# An antibody Fv against bacterial ribonuclease H

The target, bacterial ribonuclease H: MMNIDIYTDGSCIGNPGPGGWAAIINVDGVEYEISGNEPDTTNNRMEMMAMIEALNWLKDRLDRLDNFNNAKITIYSDSNLIVKTLTDGWKRKANLDLWEKIDKVRGFANIRWVWVKAHANNKTNNRVDELAQKEARRLI

The starting Fv: VH: QVQLVQSGAEVKKPGASVKVSCKASGYTFTKHFLHWVRQAPGQGLEWMGRIYTGGDDTKYAPRLQDRVTMTRDTSTSTVYMELSSLRSEDTAVYYCARTARGGLKYWGQGTTVTVSS VL: DVVMTQSPLSLPVTLGQPASISCKSSQSLLKSVGFTLLNWFQQRPGQSPRRLIYWNSNRDSGVPDRFSGSGSGTDFTLKISRVEAEDVGVYYCMQNLVEHYTFGQGTRLEIK

This is the structural model for those sequences.
């Protein structure tokens, strides 16, 4: 069984303001980092972008992943709002363009969405938070 | 250089609607939010809402959310703010503005909307 | 909503003397070290607002160095070291830490 663990985070200096997103994608113990930035965005948009980009990154590599059909895919996020919207069906009041993208991209696999506490003892979550903040600061 | 140029003054009756435009230049229009701020005569500044011009992300001040609509036209680099069911209390100067390092750096010249019977 | 409270609301000042305007927020405006999301604006009579200070203490280009911002957490101050005639107007603080921005009530600076 292949295990794919994805840690996502978004950060913004002002809300709205300059922002960054990052993801750390672990495929059976091999880590990959992706990140990006936007000059004028929100915390929630950056957290959603991290998820979209991580899933697109994975989707683009399906032909290189042996046993993908048996893969256990888990996305860890410290955004209670976003995780609960995906797991519990909370009403979508904003960012409808990105919710449409998330719904479209997540359809290629069964994904478990797990909330993690921000700035706690999870080293990978802390690392992705640092990457997102670094990306936001590259714009200033 | 960033410029925000707004449409001209408007005089309206109570119960009507007004649509104010804000034409942007000097930056990538679809990569930024535009904000609307109004100021009644002799009063302070009131944030009305903001629109992301690169997608469908709009947020309004709770006091106005039932009456305000913001739209964009990327082909003309223009944002519109429409306020419906006008009252005399809506008499104000309406500004569009954009952030840059910190809050609202660039401001339009303002559009005076007068609501009188 | 984050409530921004300015004092005084009216500030008569003698030319050449210092002026100080207080702004208090209902919650901390600190995002991270070096980034406190507090802005100061000047509005001269008949004009659009002009940003003076961003991130609490950073002066915009073209703003005279007699203007300075300071404070931390929830308590902020705009200082003018020597008031000039062109400084007449209304000064506003504003936070942009949360998604809907909020302004202080304004402080009217007048020459007495």

The site centres on two target loops, Ile13 to Pro16 and Pro39 to Thr42. VH Phe33 lies against both, and VH CDR-H2 reaches toward Arg45 and Asp97. VL covers the first loop, along with Arg137 and Ile140. Binder residues always carry VH or VL here, and all others are the target's. Numbering is sequential along each chain.

Structures and outcomes alike are computed, not measured, with each edit judged by how a predicted interface scores. Each variant is made from, and compared with, the best so far, called the working design.

## The rim and the two central loops

What happens with lysine in place of VH Gly55 and glutamate in place of VH Arg101? The modelled interaction gets much weaker. VH Gly55 grazes Asp97 and VH Arg101 rests on Ile140, but the variant has no reliable placement, so neither edit can be singled out.

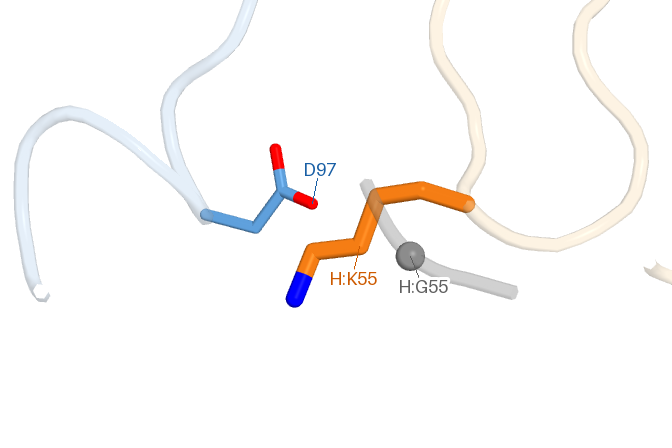
Lysine in place of VH Gly55 near Asp97, with the old side chain gray, the new one orange and target residues blue. Throughout, dashed lines are the polar contacts of just the one model drawn; the text follows the consensus of the predictions, so the two can differ.

How does the Fv fare with arginine in place of VH His32, glutamine in place of VL Ser32, tyrosine in place of VL Leu37 and asparagine in place of VL Glu99? It is far inferior by the score. The original residues hydrogen-bond to Asp40 and Arg137 and cover Ile13 to Asn15. Larger side chains may crowd this surface, though the new complex is too uncertain to tell.

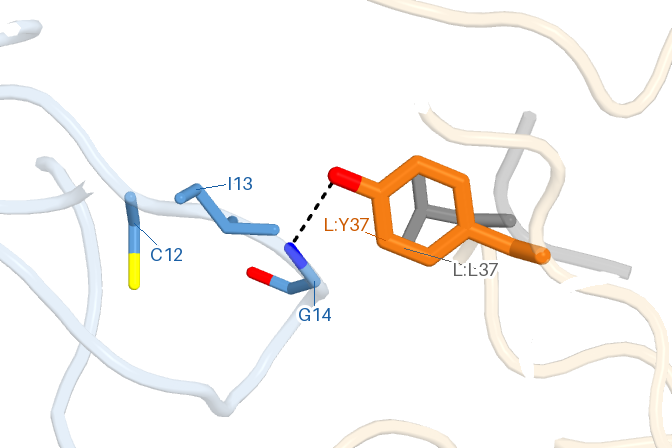
Tyrosine in place of VL Leu37, with Cys12, Ile13 and Gly14.

What follows from valine in place of VH Arg50 and tyrosine in place of VL Asn96? The pair is predicted to diminish binding sharply. VH Arg50 skims Pro16 and Thr42, while VL Asn96 bonds to Asn15, backbone to backbone. No dependable arrangement emerges afterward, perhaps because a ring fits poorly so near the loop.

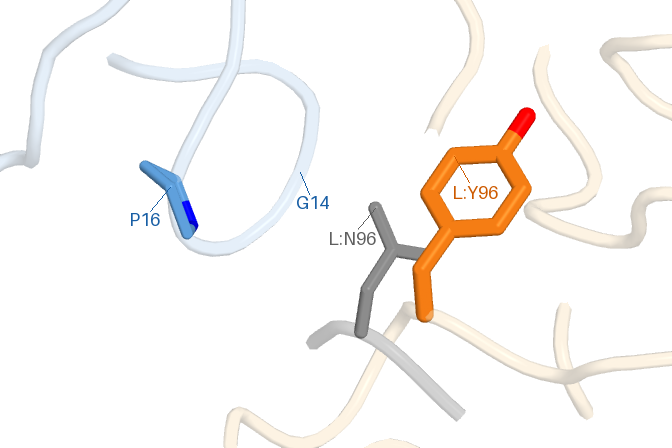
Tyrosine in place of VL Asn96, with Gly14 and Pro16.

What does tyrosine do in place of VH His32? It is predicted to boost binding greatly, and this variant becomes the working design. The CDR-H1 position gives up its hydrogen bond to Asp40 but now lies against both Pro39 and Asp40. Aromatic rings sit well on proline, which may explain the gain. Elsewhere, VH Asp56 adds hydrogen bonds with Leu96 and Asp97, while VL packing on Gly14 and Asn15 loosens.

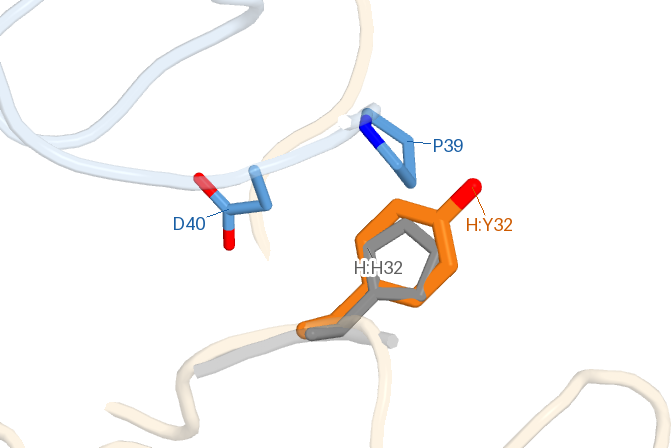
Tyrosine in place of VH His32, with Pro39 and Asp40.

What is the effect of isoleucine in place of VH Arg50? The modelled interaction gets weaker. Isoleucine meets Pro16 more closely than arginine does, and VH Asp57 gains a salt bridge to Arg45, but VH Asp56 loses hydrogen bonds to Asn95 and Leu96. The cost may come from a shift in CDR-H2.

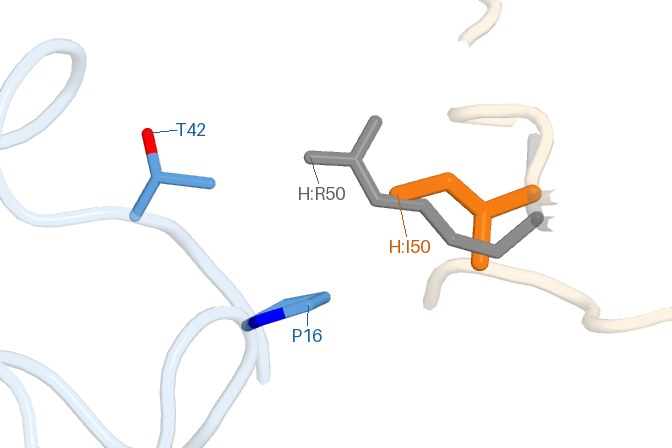
Isoleucine in place of VH Arg50, with Pro16 and Thr42.

## The flanking helices and the surface between them

What comes of serine in place of VH Thr53, aspartate in place of VH Ala100, lysine in place of VL Val33 and glutamine in place of VL Val98? The variant is superior by the score, and all four edits carry forward. Where valine makes no lasting contact, VL Lys33 reaches Gln133, packing and hydrogen-bonding there, and its backbone bonds to Arg137. The two VH positions stay off the target, and VL position 98 still only brushes Asn15. Elsewhere, VH Asp56 engages Asn95 further, while CDR-L3 loses hydrogen bonds to Asn15 and Pro16. The lysine's contacts are suggestive, but its contribution is not isolated.

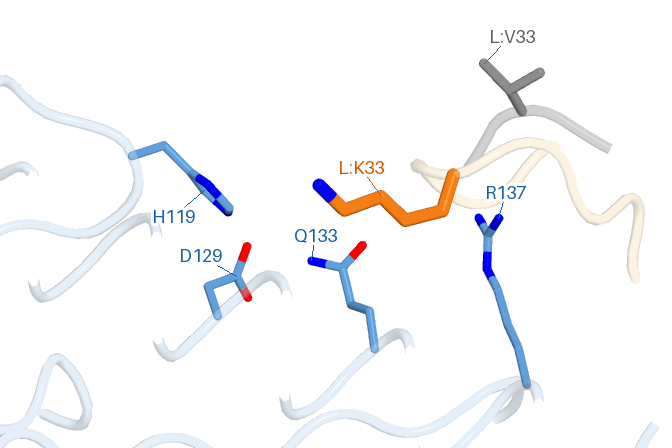
Lysine in place of VL Val33, with His119, Asp129, Gln133 and Arg137.

How do leucine in place of VH Asp56 and tyrosine in place of VL Phe35 compare with the working design? They are predicted to diminish binding. The aspartate hydrogen-bonds along Asn95 to Asp97, despite the nearby like charge, whereas leucine merely leans on Leu96. Either VL ring covers Ile13 and Ile140, so the lost polar contacts are a plausible but unproven cause.

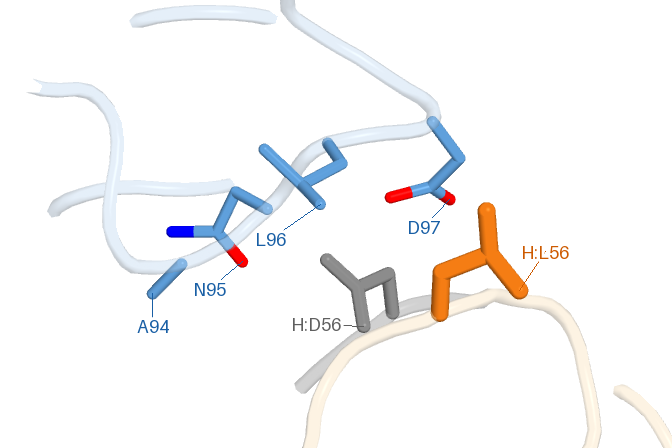
Leucine in place of VH Asp56, with Ala94, Asn95, Leu96 and Asp97.

What about glutamate in place of VH Phe33 and histidine in place of VH Asp56? The modelled interaction gets far weaker, and the Fv's position becomes uncertain. VH Phe33 spans Pro16 and Asp40 to Thr42, so glutamate would remove a broad ring and bring negative charge near Asp40. Disturbing the bonds of VH Asp56 may add to the loss.

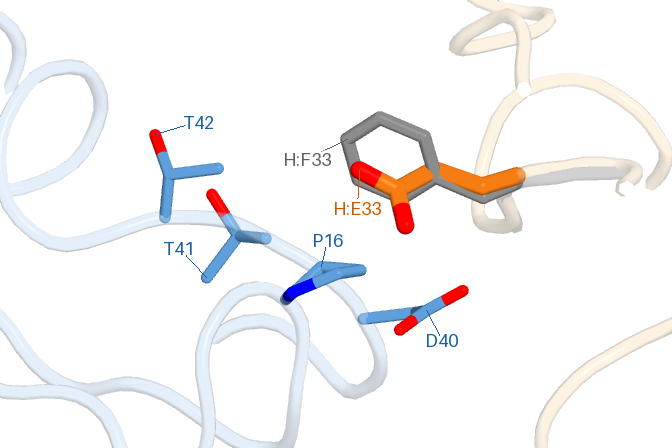
Glutamate in place of VH Phe33, laid onto the earlier design's pose, with Pro16, Asp40, Thr41 and Thr42.

What results from methionine in place of VL Leu37? Predicted binding is about the same, and the working design keeps leucine. Both nonpolar side chains just graze Ile13 and Gly14. VL Lys33 loses its contacts with Gln133, which suggests that these are dispensable.

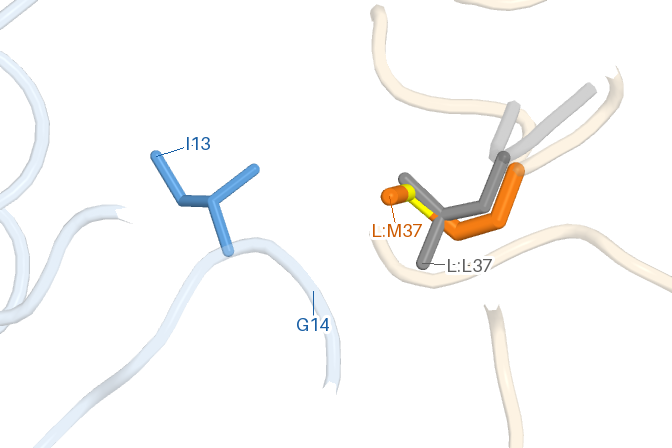
Methionine in place of VL Leu37, with Ile13 and Gly14.

Where do isoleucine in place of VH Tyr52 and leucine in place of VL Glu99 leave the design? It is far inferior by the score. The positions still lie against Arg45 and Asn15 respectively, so their contacts alone do not explain the drop. An aromatic face may suit arginine's flat, charged end better, and VH Asp56 also loses its hydrogen bonds to Asn95.

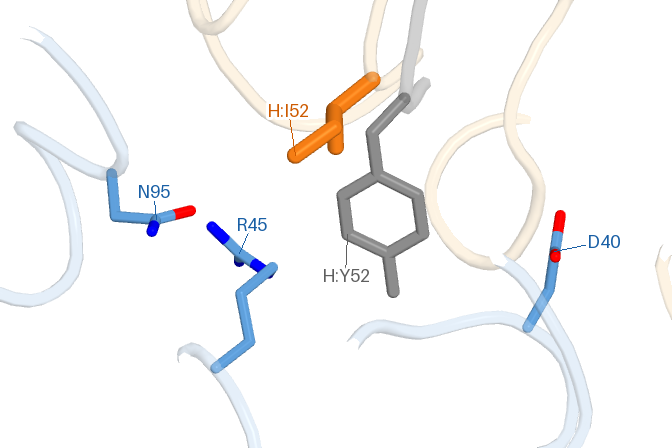
Isoleucine in place of VH Tyr52, with Asp40, Arg45 and Asn95.

## Around Ile13, Pro16 and Asp40

What happens with histidine in place of VH Lys31, asparagine in place of VH Tyr32, threonine in place of VH Phe33 and aspartate in place of VL Tyr101? Together they are predicted to diminish binding severely, leaving no trustworthy complex. The edits remove the lysine that pairs with Glu38 and the rings that cover Pro16 and Pro39 to Thr42. Small polar side chains probably cannot fill that space.

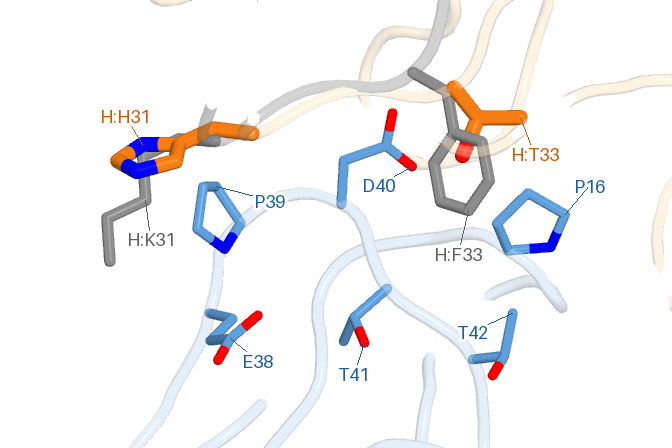
Threonine in place of VH Phe33 and histidine in place of VH Lys31, with Pro16 and Glu38 to Thr42.

What does lysine do in place of VL Asn96? The modelled interaction gets much weaker. Asparagine lightly touches Gly14 to Pro16, and lysine adds a hydrogen bond to the Pro16 backbone. However, VH Asp56 stops packing against Asp97 and VL Lys33 loses its bond to Gln133. Fitting a long, charged side chain here may cost more than the new bond repays.

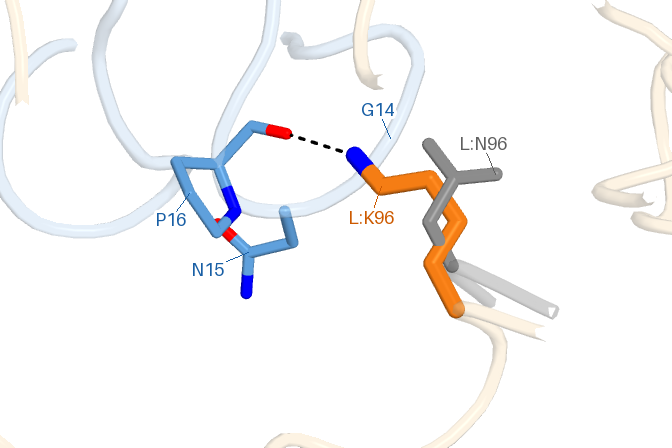
Lysine in place of VL Asn96, with Gly14, Asn15 and Pro16.

How does the Fv respond to aspartate in place of both VH Tyr32 and VL Leu37, proline in place of VL Glu99 and serine in place of VL Tyr101? It is far inferior by the score and cannot be placed with confidence. The side chains that cover Pro39, Asp40, Asn15 and Pro16 are gone, and VH Asp32 could repel Asp40. Any of the edits may contribute.

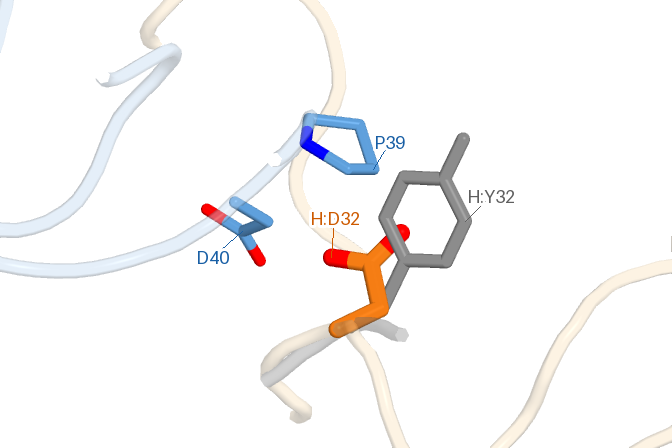
Aspartate in place of VH Tyr32, laid onto the earlier design's pose, with Pro39 and Asp40.

What follows from asparagine in place of VL Lys31 and methionine in place of VL Leu37? The modelled interaction gets stronger, and both edits join the working design. Lysine only skims Cys12 and Asn43, whereas the shorter asparagine hydrogen-bonds to the Ile13 backbone. Methionine again just brushes the loop. Since it makes no clear difference alone, asparagine probably supplies the gain, though the two may cooperate.

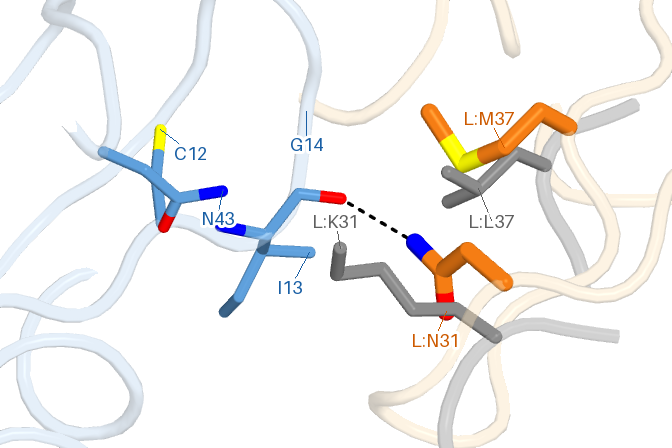
Asparagine in place of VL Lys31 and methionine in place of VL Leu37, with Cys12, Ile13, Gly14 and Asn43.

## From the loops out to Arg45, Ile140 and Asp97

What comes of tryptophan in place of VH Tyr32, methionine in place of VH Tyr52, glycine in place of VH Asp57 and glutamate in place of VL Met37? They are predicted to diminish binding greatly. Tryptophan still covers Pro39 and Asp40, and glutamate gains a bond to the Gly14 backbone. Both CDR-H2 positions largely let go of Arg45, however, and VH Asp56 loses its backbone bond to Asn95, so the cost may lie on that flank.

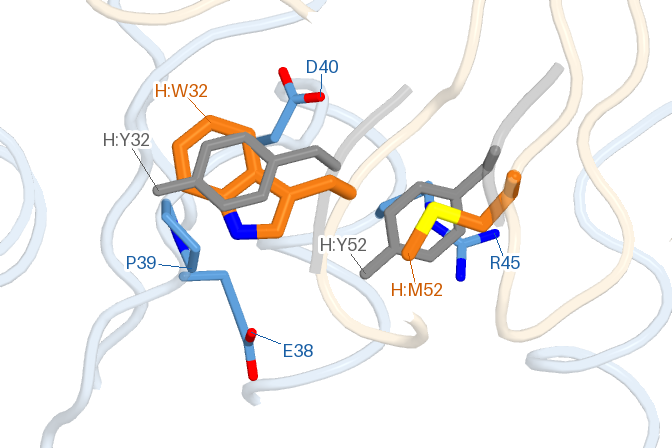
Tryptophan in place of VH Tyr32 and methionine in place of VH Tyr52, with Glu38, Pro39, Asp40 and Arg45.

What about glutamate in place of VH His35 and valine in place of VL Phe35? The variant is inferior by the score. Phenylalanine bridges Ile13, Arg137 and Ile140, while the smaller valine reaches only Ile13. The VH position stays in slight contact with Pro16, though its new charge could also matter.

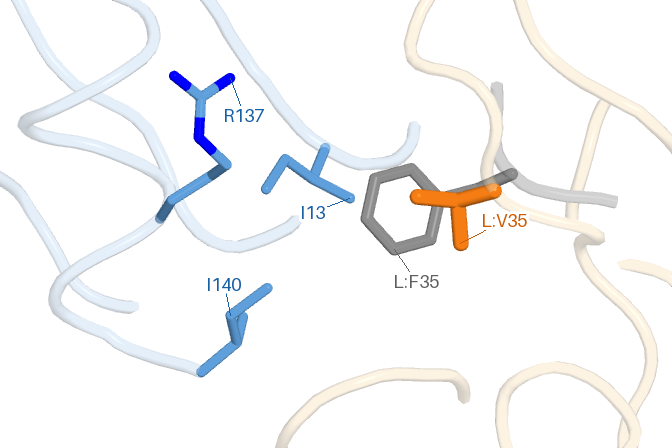
Valine in place of VL Phe35, with Ile13, Arg137 and Ile140.

What results from lysine in place of both VH Asp56 and VH Thr99, with serine in place of both VL Leu97 and VL Glu99? The modelled interaction gets far weaker. VH Lys56 trades contacts with Asn95 and Asp97 for a salt bridge to the target's Glu100. VH Lys99 meets Pro16 and Gly17 but lacks threonine's hydrogen bond to Asp40, and the serines draw back from Asn15. The new contacts apparently fail to offset these losses.

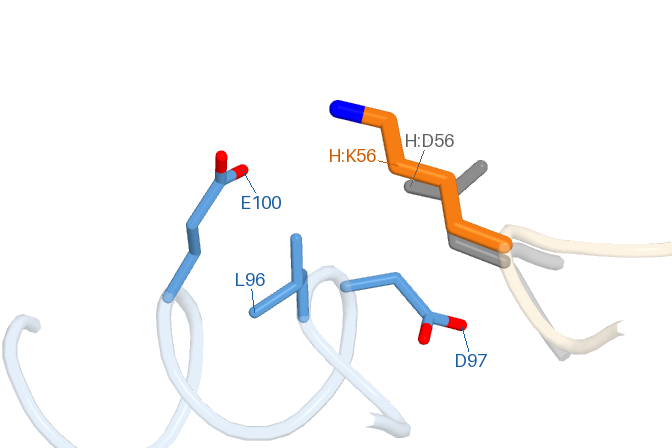
Lysine in place of VH Asp56, with the target's Leu96, Asp97 and Glu100.

## The whole interface

The best design is far superior to the start by the score. It carries VH Tyr32, VH Ser53, VH Asp100, VL Asn31, VL Lys33, VL Met37 and VL Gln98.

Its sequence: VH: QVQLVQSGAEVKKPGASVKVSCKASGYTFTKYFLHWVRQAPGQGLEWMGRIYSGGDDTKYAPRLQDRVTMTRDTSTSTVYMELSSLRSEDTAVYYCARTDRGGLKYWGQGTTVTVSS VL: DVVMTQSPLSLPVTLGQPASISCKSSQSLLNSKGFTMLNWFQQRPGQSPRRLIYWNSNRDSGVPDRFSGSGSGTDFTLKISRVEAEDVGVYYCMQNLQEHYTFGQGTRLEIK

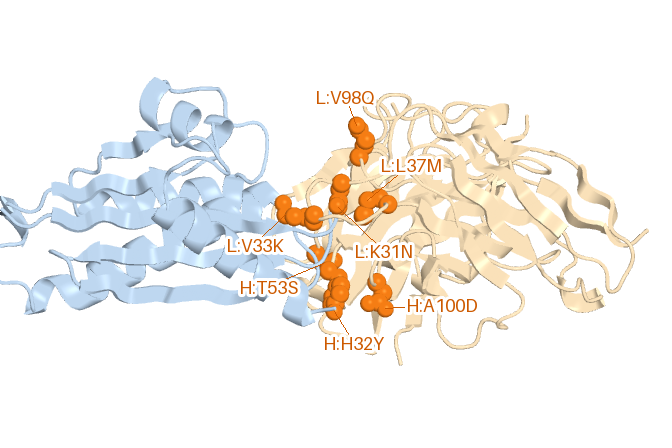
The final complex, with the target pale blue, the binder pale orange and side chains that differ from the start as orange spheres.

The predictions favor aromatic rings across this site: VH Tyr32 on Pro39 and Asp40, VH Phe33 between the loops, VL Tyr101 on Pro16, VH Tyr52 against Arg45, and VL Phe35 with VL Trp55 over Ile13 and Ile140. Of these, only VH Tyr32 is supported by an isolated edit.

Around the rings, they favor short polar residues, with VL Asn31 bonding to the Ile13 backbone, VH Thr99 to Asp40, and VH Asp56 through its backbone to Asn95. At the edges, VH Lys31 pairs with Glu38 and VL Lys33 lies along Gln133, while VL position 37 accepts leucine or methionine.

The predictions argue most directly against lysine at VL position 96 and isoleucine at VH position 50, even though each adds a local contact. Combined edits also suggest avoiding small or acidic replacements for the rings, and changes that draw CDR-H2 away from Arg45 and Asn95.